# Fitting an antibody Fv to a strand-and-loop surface of a DUF6504 protein

This site poses a problem of mixed chemistry. Leucines and aromatic rings lie among aspartates and arginines on a surface of strands and loops, so a binder must cover nonpolar patches while accommodating charges of both signs. The target is a DUF6504 domain-containing protein from Anaerolineae, possibly just one domain of it, and the binder is an antibody Fv. Nothing here is measured: every structure and effect is a prediction.

Target sequence: MTRLWKNQVIYVLSLDAQPASFRWRGRSHRITHISERRRIDKYWWRDRIWRDYYTVLTHTNMLVEIYHDLLTDHWYLQRVYD

Starting Fv: VH: EVQLVESGGGLVQPGKSLKLSCEASGFIFSDYDLHWVRQAPGRGLESVAYIRIAPGSIKYADAVKGRFTVSRDNAKNLLFLQMNILKSEDTAMYYCARGGNAFEYWGQGTMVTVSS VL: DIQMTQSPSSLPASLGDRVTINCQASQDIDFYLNWYQQKPGKAPKLLIYYGDLLYDGVPSRFSGSGSGRDSSFTISSLESEDIGSYYCQQALDPDLTFGPGTKLEIK

Structure prediction before any mutation:
């Protein structure tokens, strides 16, 4: 059981305000299932963290956690589950 | 039911200003990216401006940059387009559209005619 | 800036025909391409997203294919309600550029 902690910028195509695909390391990954979504909004008075987290399954059965940084409008790949 | 209703179009002289509004209902407005897309009579579709859920994530087409301002009021479910220094080439139907990369819902549009 | 072209610009067709509309991008856009239908006097309507996926409620006679720079849109058997204009739109970069459109008419 290995967890990879990575904070890499990715490109995400959304539909109906949910991620539908992401591009990582020059490859496109279609999202087939979103198992969890949660919004974090903390520390608004200092260094605000405002993010939408998604745990998603790809068409190749890769399980990942991605997030949308709502302050910068960037998406990140945070974790790849083994 | 998702609805987007544009208003504020009309006849206006070149160099003047007009403010368009789009009232949204049937979804959590603050969760969605929004776009203005226009269509000149007999012509194709052209992206004009978007405003994303992230603050300050705004983009304009080159043809309108510096003249148009997009904004949103999440408390009132309103999207706005302030159009300054209007030109005859701005004559178009203006649509409000919902979506970040694909536009899954569209309003019926409001017509803006810029003519002397 | 990604430029989009479509062919043909106008397409007369008969009921029951198989209709194909082509879309080309000025650079590789992978499968980040959408298709819209605009009936006369109406707002556009999303049909196909992510290259080949049908949006909810869209009839199965509509399909999309292709990737990279070349994509196509197909109506397997033309119906009278399919009259209108069809637009491709790239979703790779923030400009979200539309193609010029293809006008589909019953001859």

Numbering runs sequentially along each chain, without an antibody scheme. Binder residues are labelled VH or VL, and unlabelled residues belong to the target. Each trial modifies the parent sequence, the best design so far, and is compared with it.

## Trial 1

The VH Ile53Glu + VL Tyr55Leu variant is predicted to bind far worse than the parent sequence, with no reliable placement on the target. VH Ile53 normally rests against His68 and Leu70, where a carboxylate is probably unwelcome. VL Tyr55 covers Leu15 and hydrogen-bonds to Asp16, and leucine offers neither its ring nor its hydroxyl.

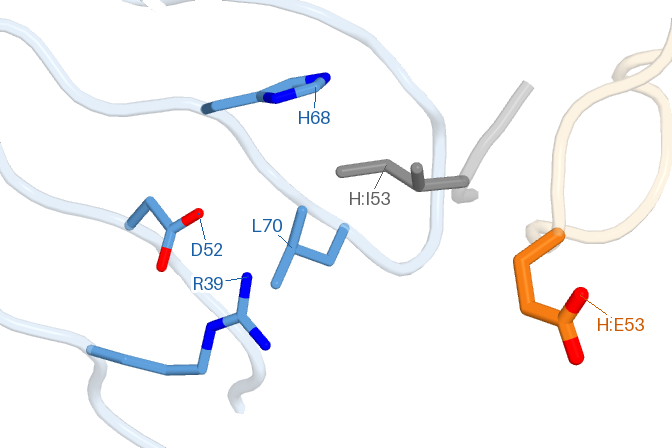
VH Ile53Glu near target Arg39, Asp52, His68 and Leu70, with the old side chain gray, the new one orange and target residues blue. These views use one predicted model apiece and draw its polar contacts as dashes; the discussion ignores those that don't recur across predictions.

## Trial 2

With VH Arg98Pro + VL Asp30Glu + VL Ala91Ser, predicted affinity falls steeply and the docking becomes uncertain. Proline cannot make the VH Arg98 salt bridge to Asp16 and may distort CDR-H3. Glutamate keeps the charge of VL Asp30 but may overreach its partners, Arg23 and Ser28. VL Ala91 binds Tyr11 through backbone, which serine could in principle retain.

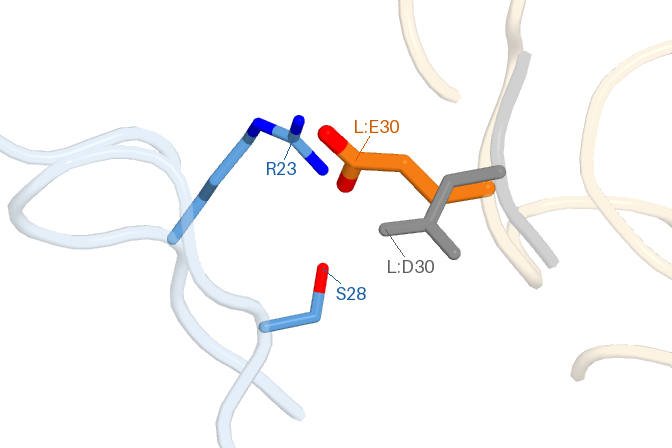
VL Asp30Glu, overlaid on the earlier pose, with target Arg23 and Ser28.

## Trial 3

If VH Ser57Tyr + VH Asn101His is applied, computed binding drops sharply, leaving no trustworthy pose. VH Ser57 hydrogen-bonds to Asp73, while VH Asn101 touches Leu13 and hydrogen-bonds to the Ser14 backbone. Both replacements are bulkier and may not fit these close polar contacts.

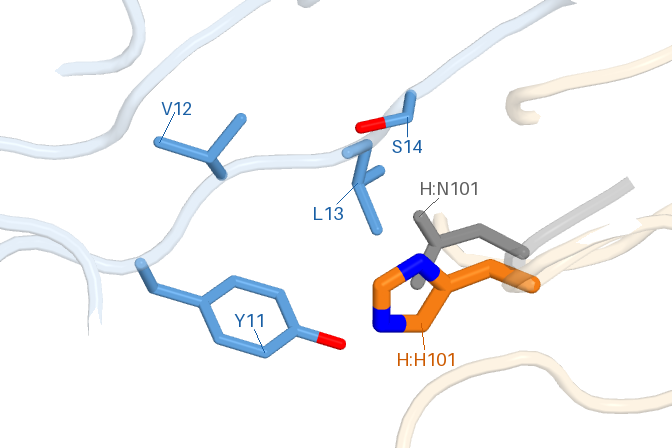
VH Asn101His with target Tyr11, Val12, Leu13 and Ser14.

## Trial 4

The VH Ser57Val + VL Tyr55Phe variant is predicted to bind better and becomes the parent sequence. Each substitution gives up a hydrogen bond, to Asp73 and Asp16 respectively, yet valine stays against Asp73 and phenylalanine still covers Leu15. Meanwhile VH Tyr32 gains a hydrogen bond to Asp16. That compensation may make the nonpolar replacements affordable, though their separate contributions are unknown.

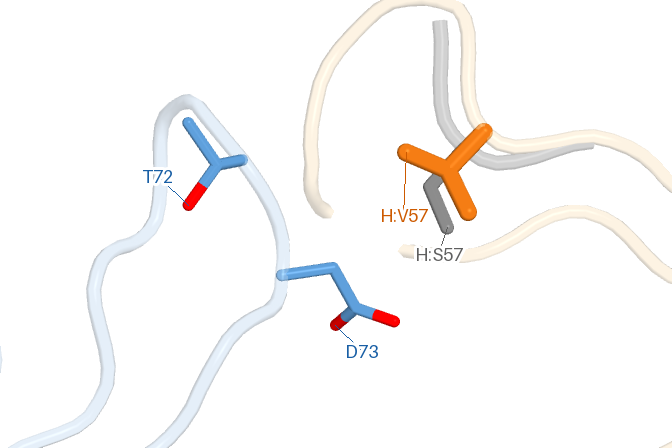
VH Ser57Val with target Thr72 and Asp73.

## Trial 5

As a result of VH Ala54Phe + VH Pro55Trp + VL Leu92Ile, much of the predicted affinity is lost, along with a defined binding mode. VH Ala54 sits against Asp73 and VH Pro55 against Trp50, so two large rings plausibly crowd the tip of CDR-H2. Isoleucine might also disturb the VL Leu92 backbone hydrogen bond to Tyr11.

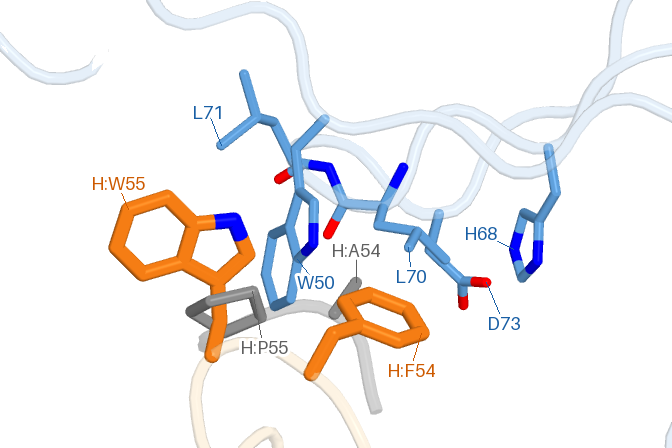
VH Pro55Trp and VH Ala54Phe with target Trp50, His68, Leu70, Leu71 and Asp73.

## Trial 6

Applying VH Tyr32His + VL Tyr49Asn sends modelled binding far down, and the complex is no longer well defined. VH Tyr32 lies over Asp16 and Ala17, and the shorter histidine may miss its hydrogen bond to Asp16. Asparagine is likely a poor replacement for the framework ring of VL Tyr49, which covers Leu15.

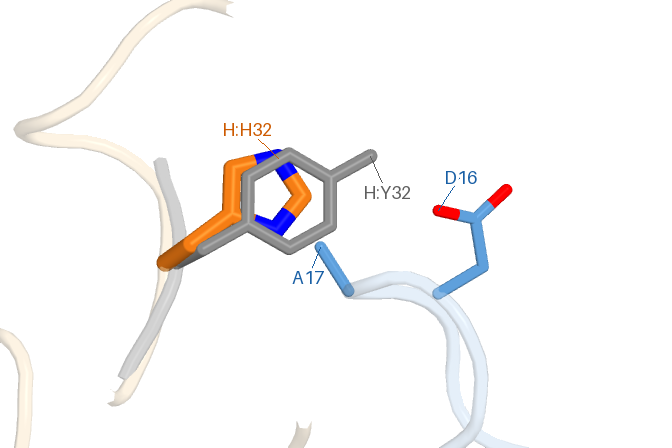
VH Tyr32His with target Asp16 and Ala17.

## Trial 7

The VH Arg52Met + VL Asp30Gly + VL Tyr49Asn variant ranks far below the parent sequence in predicted binding and finds no convincing orientation. Methionine cannot replace the VH Arg52 salt bridge to Asp73, glycine removes the VL Asp30 links to Arg23 and Ser28, and Leu15 again loses a neighbouring ring. The cost cannot be assigned to any one change.

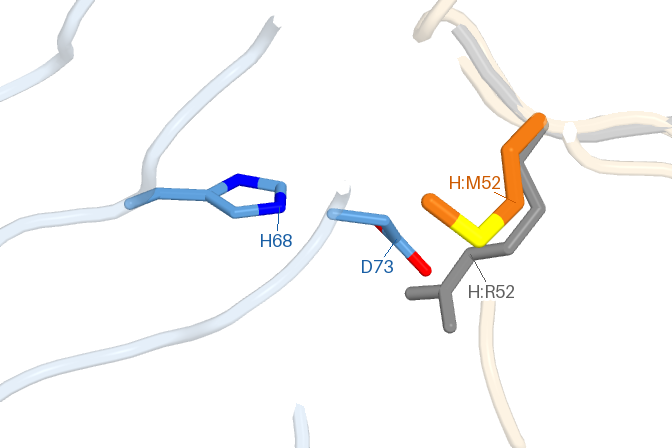
VH Arg52Met, overlaid on the earlier pose, with target His68 and Asp73.

## Trial 8

VH Asp31Phe + VL Tyr32Lys + VL Tyr50Met brings a large predicted loss of affinity, with the pose unresolved. VL Tyr32 contacts Tyr11, Leu13 and Arg23 and hydrogen-bonds to Ser28. VL Tyr50 contacts Leu13, Ser14 and Ala20 and hydrogen-bonds to the Ser14 backbone. Flexible chains probably cannot reproduce these broad contacts, and lysine brings positive charge near Arg23. The VH Asp31 salt bridge to Arg39 is also forfeited.

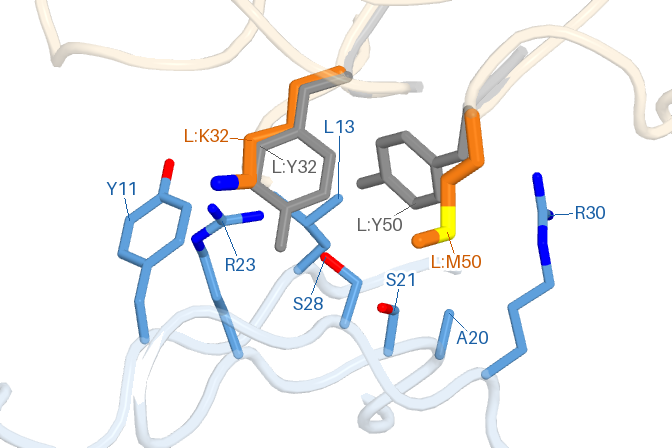
VL Tyr50Met and VL Tyr32Lys, overlaid on the earlier pose, with target Tyr11, Leu13, Arg23, Ser28 and Arg30.

## Trial 9

With VH Asn101Gly + VL Phe31Leu + VL Tyr50Arg, binding is expected to weaken greatly, and no dependable complex emerges. Glycine strips away the VH side chain that meets Leu13 and Ser14. VL Phe31 spreads across Ser21, Ser28 and Arg30, which leucine may cover less well, and arginine at VL 50 could repel Arg30.

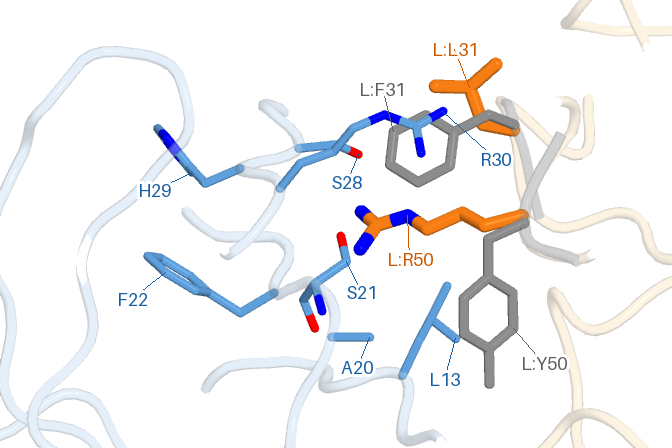
VL Tyr50Arg and VL Phe31Leu, overlaid on the earlier pose, with target Leu13, Ala20, Ser21, Ser28 and Arg30.

## Trial 10

The VH Tyr32Val + VH Ala54Trp + VL Tyr32Gln variant is computed to bind far more weakly, its position uncertain. It removes one hydrogen-bonding ring from Asp16 and another from the patch around Tyr11 and Ser28. Tryptophan, like phenylalanine earlier, may also be too large for the alanine's place beside Asp73.

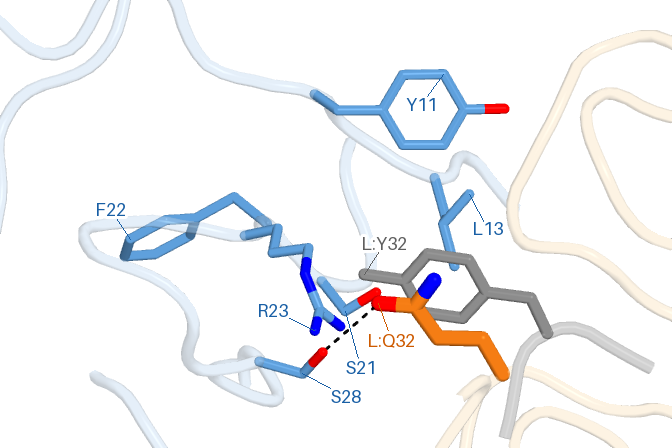
VL Tyr32Gln with target Tyr11, Leu13, Arg23 and Ser28.

## Trial 11

Predicted affinity drops heavily after VH Ala54Lys + VL Tyr49Phe, and the Fv cannot be placed with confidence. The contacts do not readily explain this, since lysine might pair with Asp73 and phenylalanine should still cover Leu15. Limited room at VH 54 is one possibility, an unseen role for the VL Tyr49 hydroxyl another.

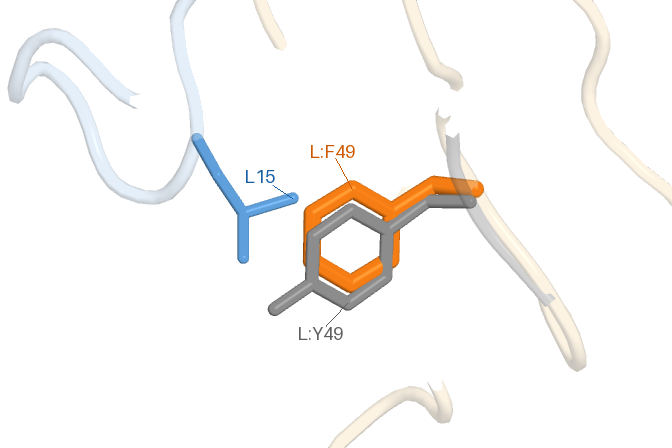
VL Tyr49Phe, overlaid on the earlier pose, with target Leu15.

## Trial 12

If VL Tyr49Glu + VL Tyr50Phe is introduced, predicted binding declines severely and the pose becomes unreliable. Glutamate puts a charge where a ring lay against Leu15. Phenylalanine keeps the ring at VL 50 but lacks the hydroxyl that presumably binds the Ser14 backbone. Either could be costly.

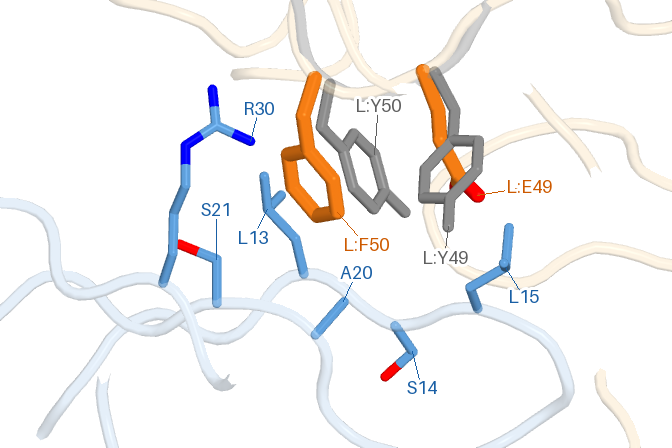
VL Tyr50Phe and VL Tyr49Glu, overlaid on the earlier pose, with target Leu13, Ser14, Leu15 and Arg30.

## Trial 13

The VH Ile53Leu + VH Arg98Ser + VL Asp30Thr variant is modelled as a far poorer binder, without a settled orientation. Leucine is a mild change beside Leu70. The likelier cause is removing the salt bridges from VH Arg98 to Asp16 and from VL Asp30 to Arg23 together.

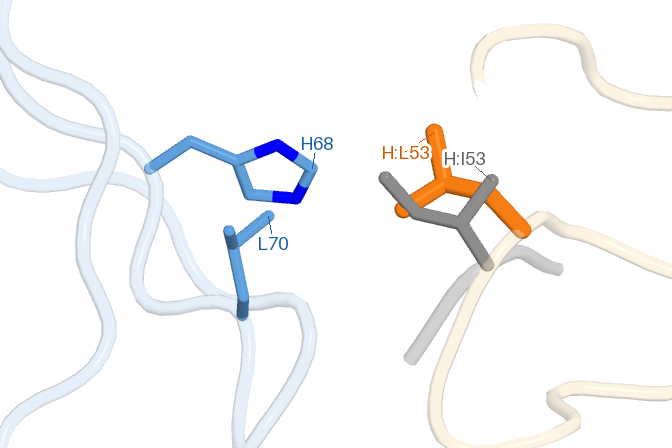
VH Ile53Leu with target His68 and Leu70.

## Trial 14

As a result of VH Asp31Trp + VL Ala91Val, predicted affinity is reduced, though less drastically. Tryptophan gives up the salt bridge to Arg39 and only grazes Ala17, Arg37 and Arg39, which looks a poor exchange. VL Val91 preserves the backbone hydrogen bond to Tyr11.

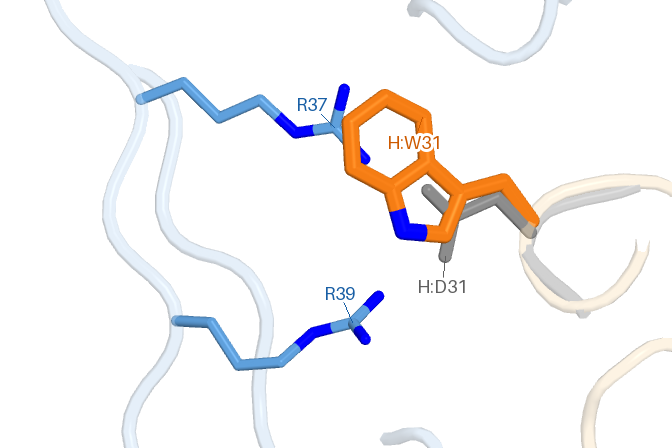
VH Asp31Trp with target Arg37 and Arg39.

## Trial 15

With VH Asn101Phe + VL Leu53Ile, computed binding falls a long way and no credible pose remains. VL Leu53 only brushes Arg30, so suspicion falls on VH 101, where phenylalanine cannot hydrogen-bond to the Ser14 backbone. The histidine and glycine variants also fit a preference for asparagine's compact amide, although none isolates it.

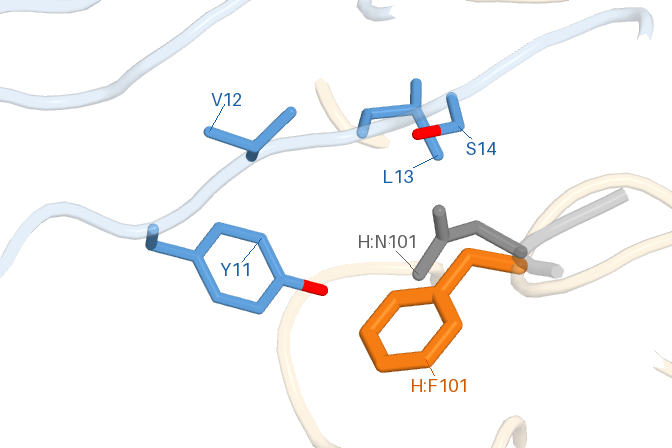
VH Asn101Phe with target Tyr11, Val12, Leu13 and Ser14.

## Trial 16

The VL Leu92Asp + VL Pro94Leu variant is predicted to bind far better and replaces the parent sequence. VL 92 trades its backbone hydrogen bond to Tyr11 for a salt bridge to Arg23, while VL Asp30 loses its own bridge to that arginine. VL Leu94 lightly touches Tyr11, where proline made no lasting contact. The gain may reflect a better-placed carboxylate, a CDR-L3 freed from proline's constraint, or both.

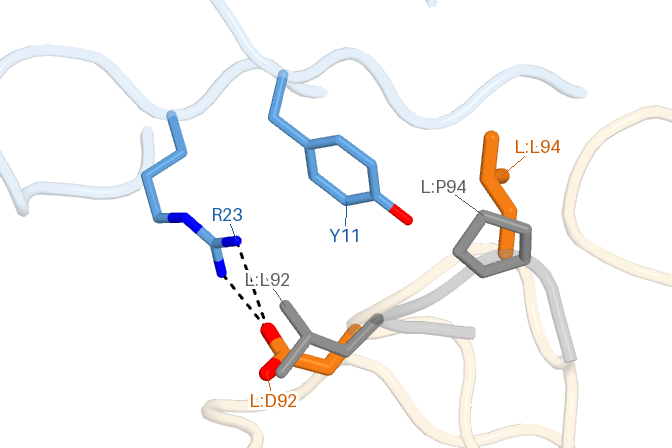
VL Leu92Asp and VL Pro94Leu with target Tyr11 and Arg23.

## Trial 17

VL Asp30Gly + VL Tyr32Phe causes a large loss of predicted affinity. Phenylalanine retains the ring contacts with Tyr11, Leu13, Arg23 and Ser28, and glycine just skims Arg23. However, both hydrogen bonds to Ser28 disappear, suggesting that shape alone is insufficient here. Glycine may also loosen CDR-L1.

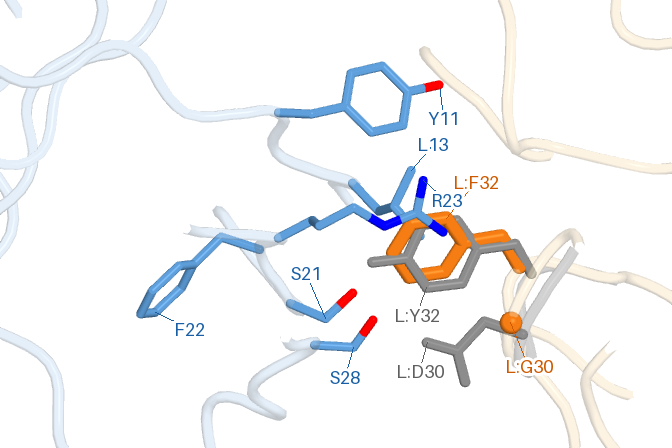
VL Tyr32Phe and VL Asp30Gly with target Tyr11, Leu13, Arg23 and Ser28.

## Trial 18

If VH Arg52Ser + VH Gly56Asn + VH Ile58Lys is applied, predicted binding goes up, and all three are carried forward. Serine replaces the salt bridge to Asp73 with a hydrogen bond, and VH Tyr50 adds another. VH Ile53 gains contact with His68, and VH Ala54 with Leu70. A smaller residue may let CDR-H2 settle closer, but VH Asn56 and VH Lys58, despite making no persistent target contact, could contribute indirectly.

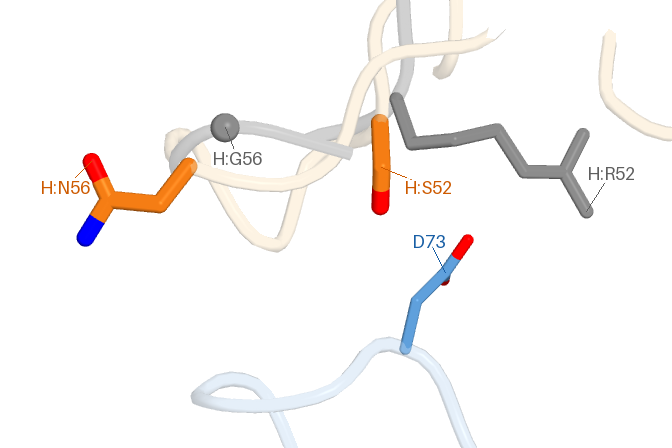
VH Arg52Ser and VH Gly56Asn with target Asp73.

## What this target wants from a binder

The best design combines the substitutions of trials 4, 16 and 18. It is predicted to bind far better than the starting Fv, through a confidently modelled interface.

Final Fv: VH: EVQLVESGGGLVQPGKSLKLSCEASGFIFSDYDLHWVRQAPGRGLESVAYISIAPNVKKYADAVKGRFTVSRDNAKNLLFLQMNILKSEDTAMYYCARGGNAFEYWGQGTMVTVSS VL: DIQMTQSPSSLPASLGDRVTINCQASQDIDFYLNWYQQKPGKAPKLLIYYGDLLFDGVPSRFSGSGSGRDSSFTISSLESEDIGSYYCQQADDLDLTFGPGTKLEIK

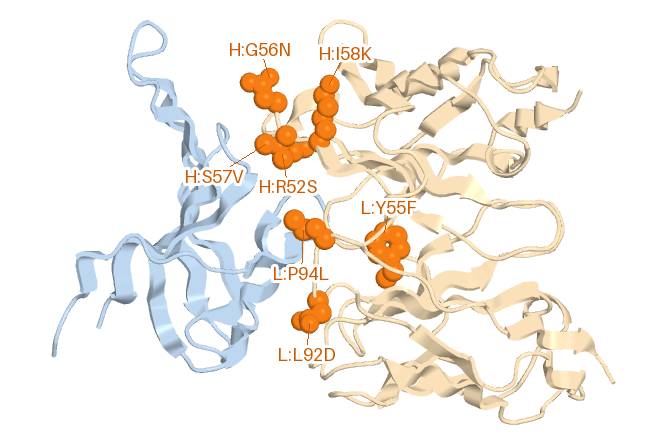
The final complex, with the target pale blue, the binder pale orange and side chains that differ from the start as orange spheres.

Because substitutions were always combined, preferences at single positions remain inferences. The predictions favor aromatic cover over the strands: VL Phe31, VL Tyr32 and VL Tyr50 across the patch bearing Leu13, Ser28 and Arg30, and VL Tyr49 and VL Phe55 over Leu15. They also favor hydrogen bonds from VL Asp30 and VL Tyr32 to Ser28, from VH Asn101 and VL Tyr50 to the Ser14 backbone, and from VH Tyr32 to Asp16.

Opposite charges pair VH Arg98 with Asp16, VL Asp52 with Arg30, and VL Asp92 with Arg23, while VL Leu94 lies against Tyr11. Around Asp73, the predictions favor neutral hydrogen-bond donors, VH Tyr50 and VH Ser52, flanked by modest nonpolar residues, VH Ile53, VH Ala54, VH Pro55 and VH Val57.

They disfavor bulk at the CDR-H2 tip, charge against the leucines, loss of the aromatic rings, and removal of polar contacts that no neighbour takes over.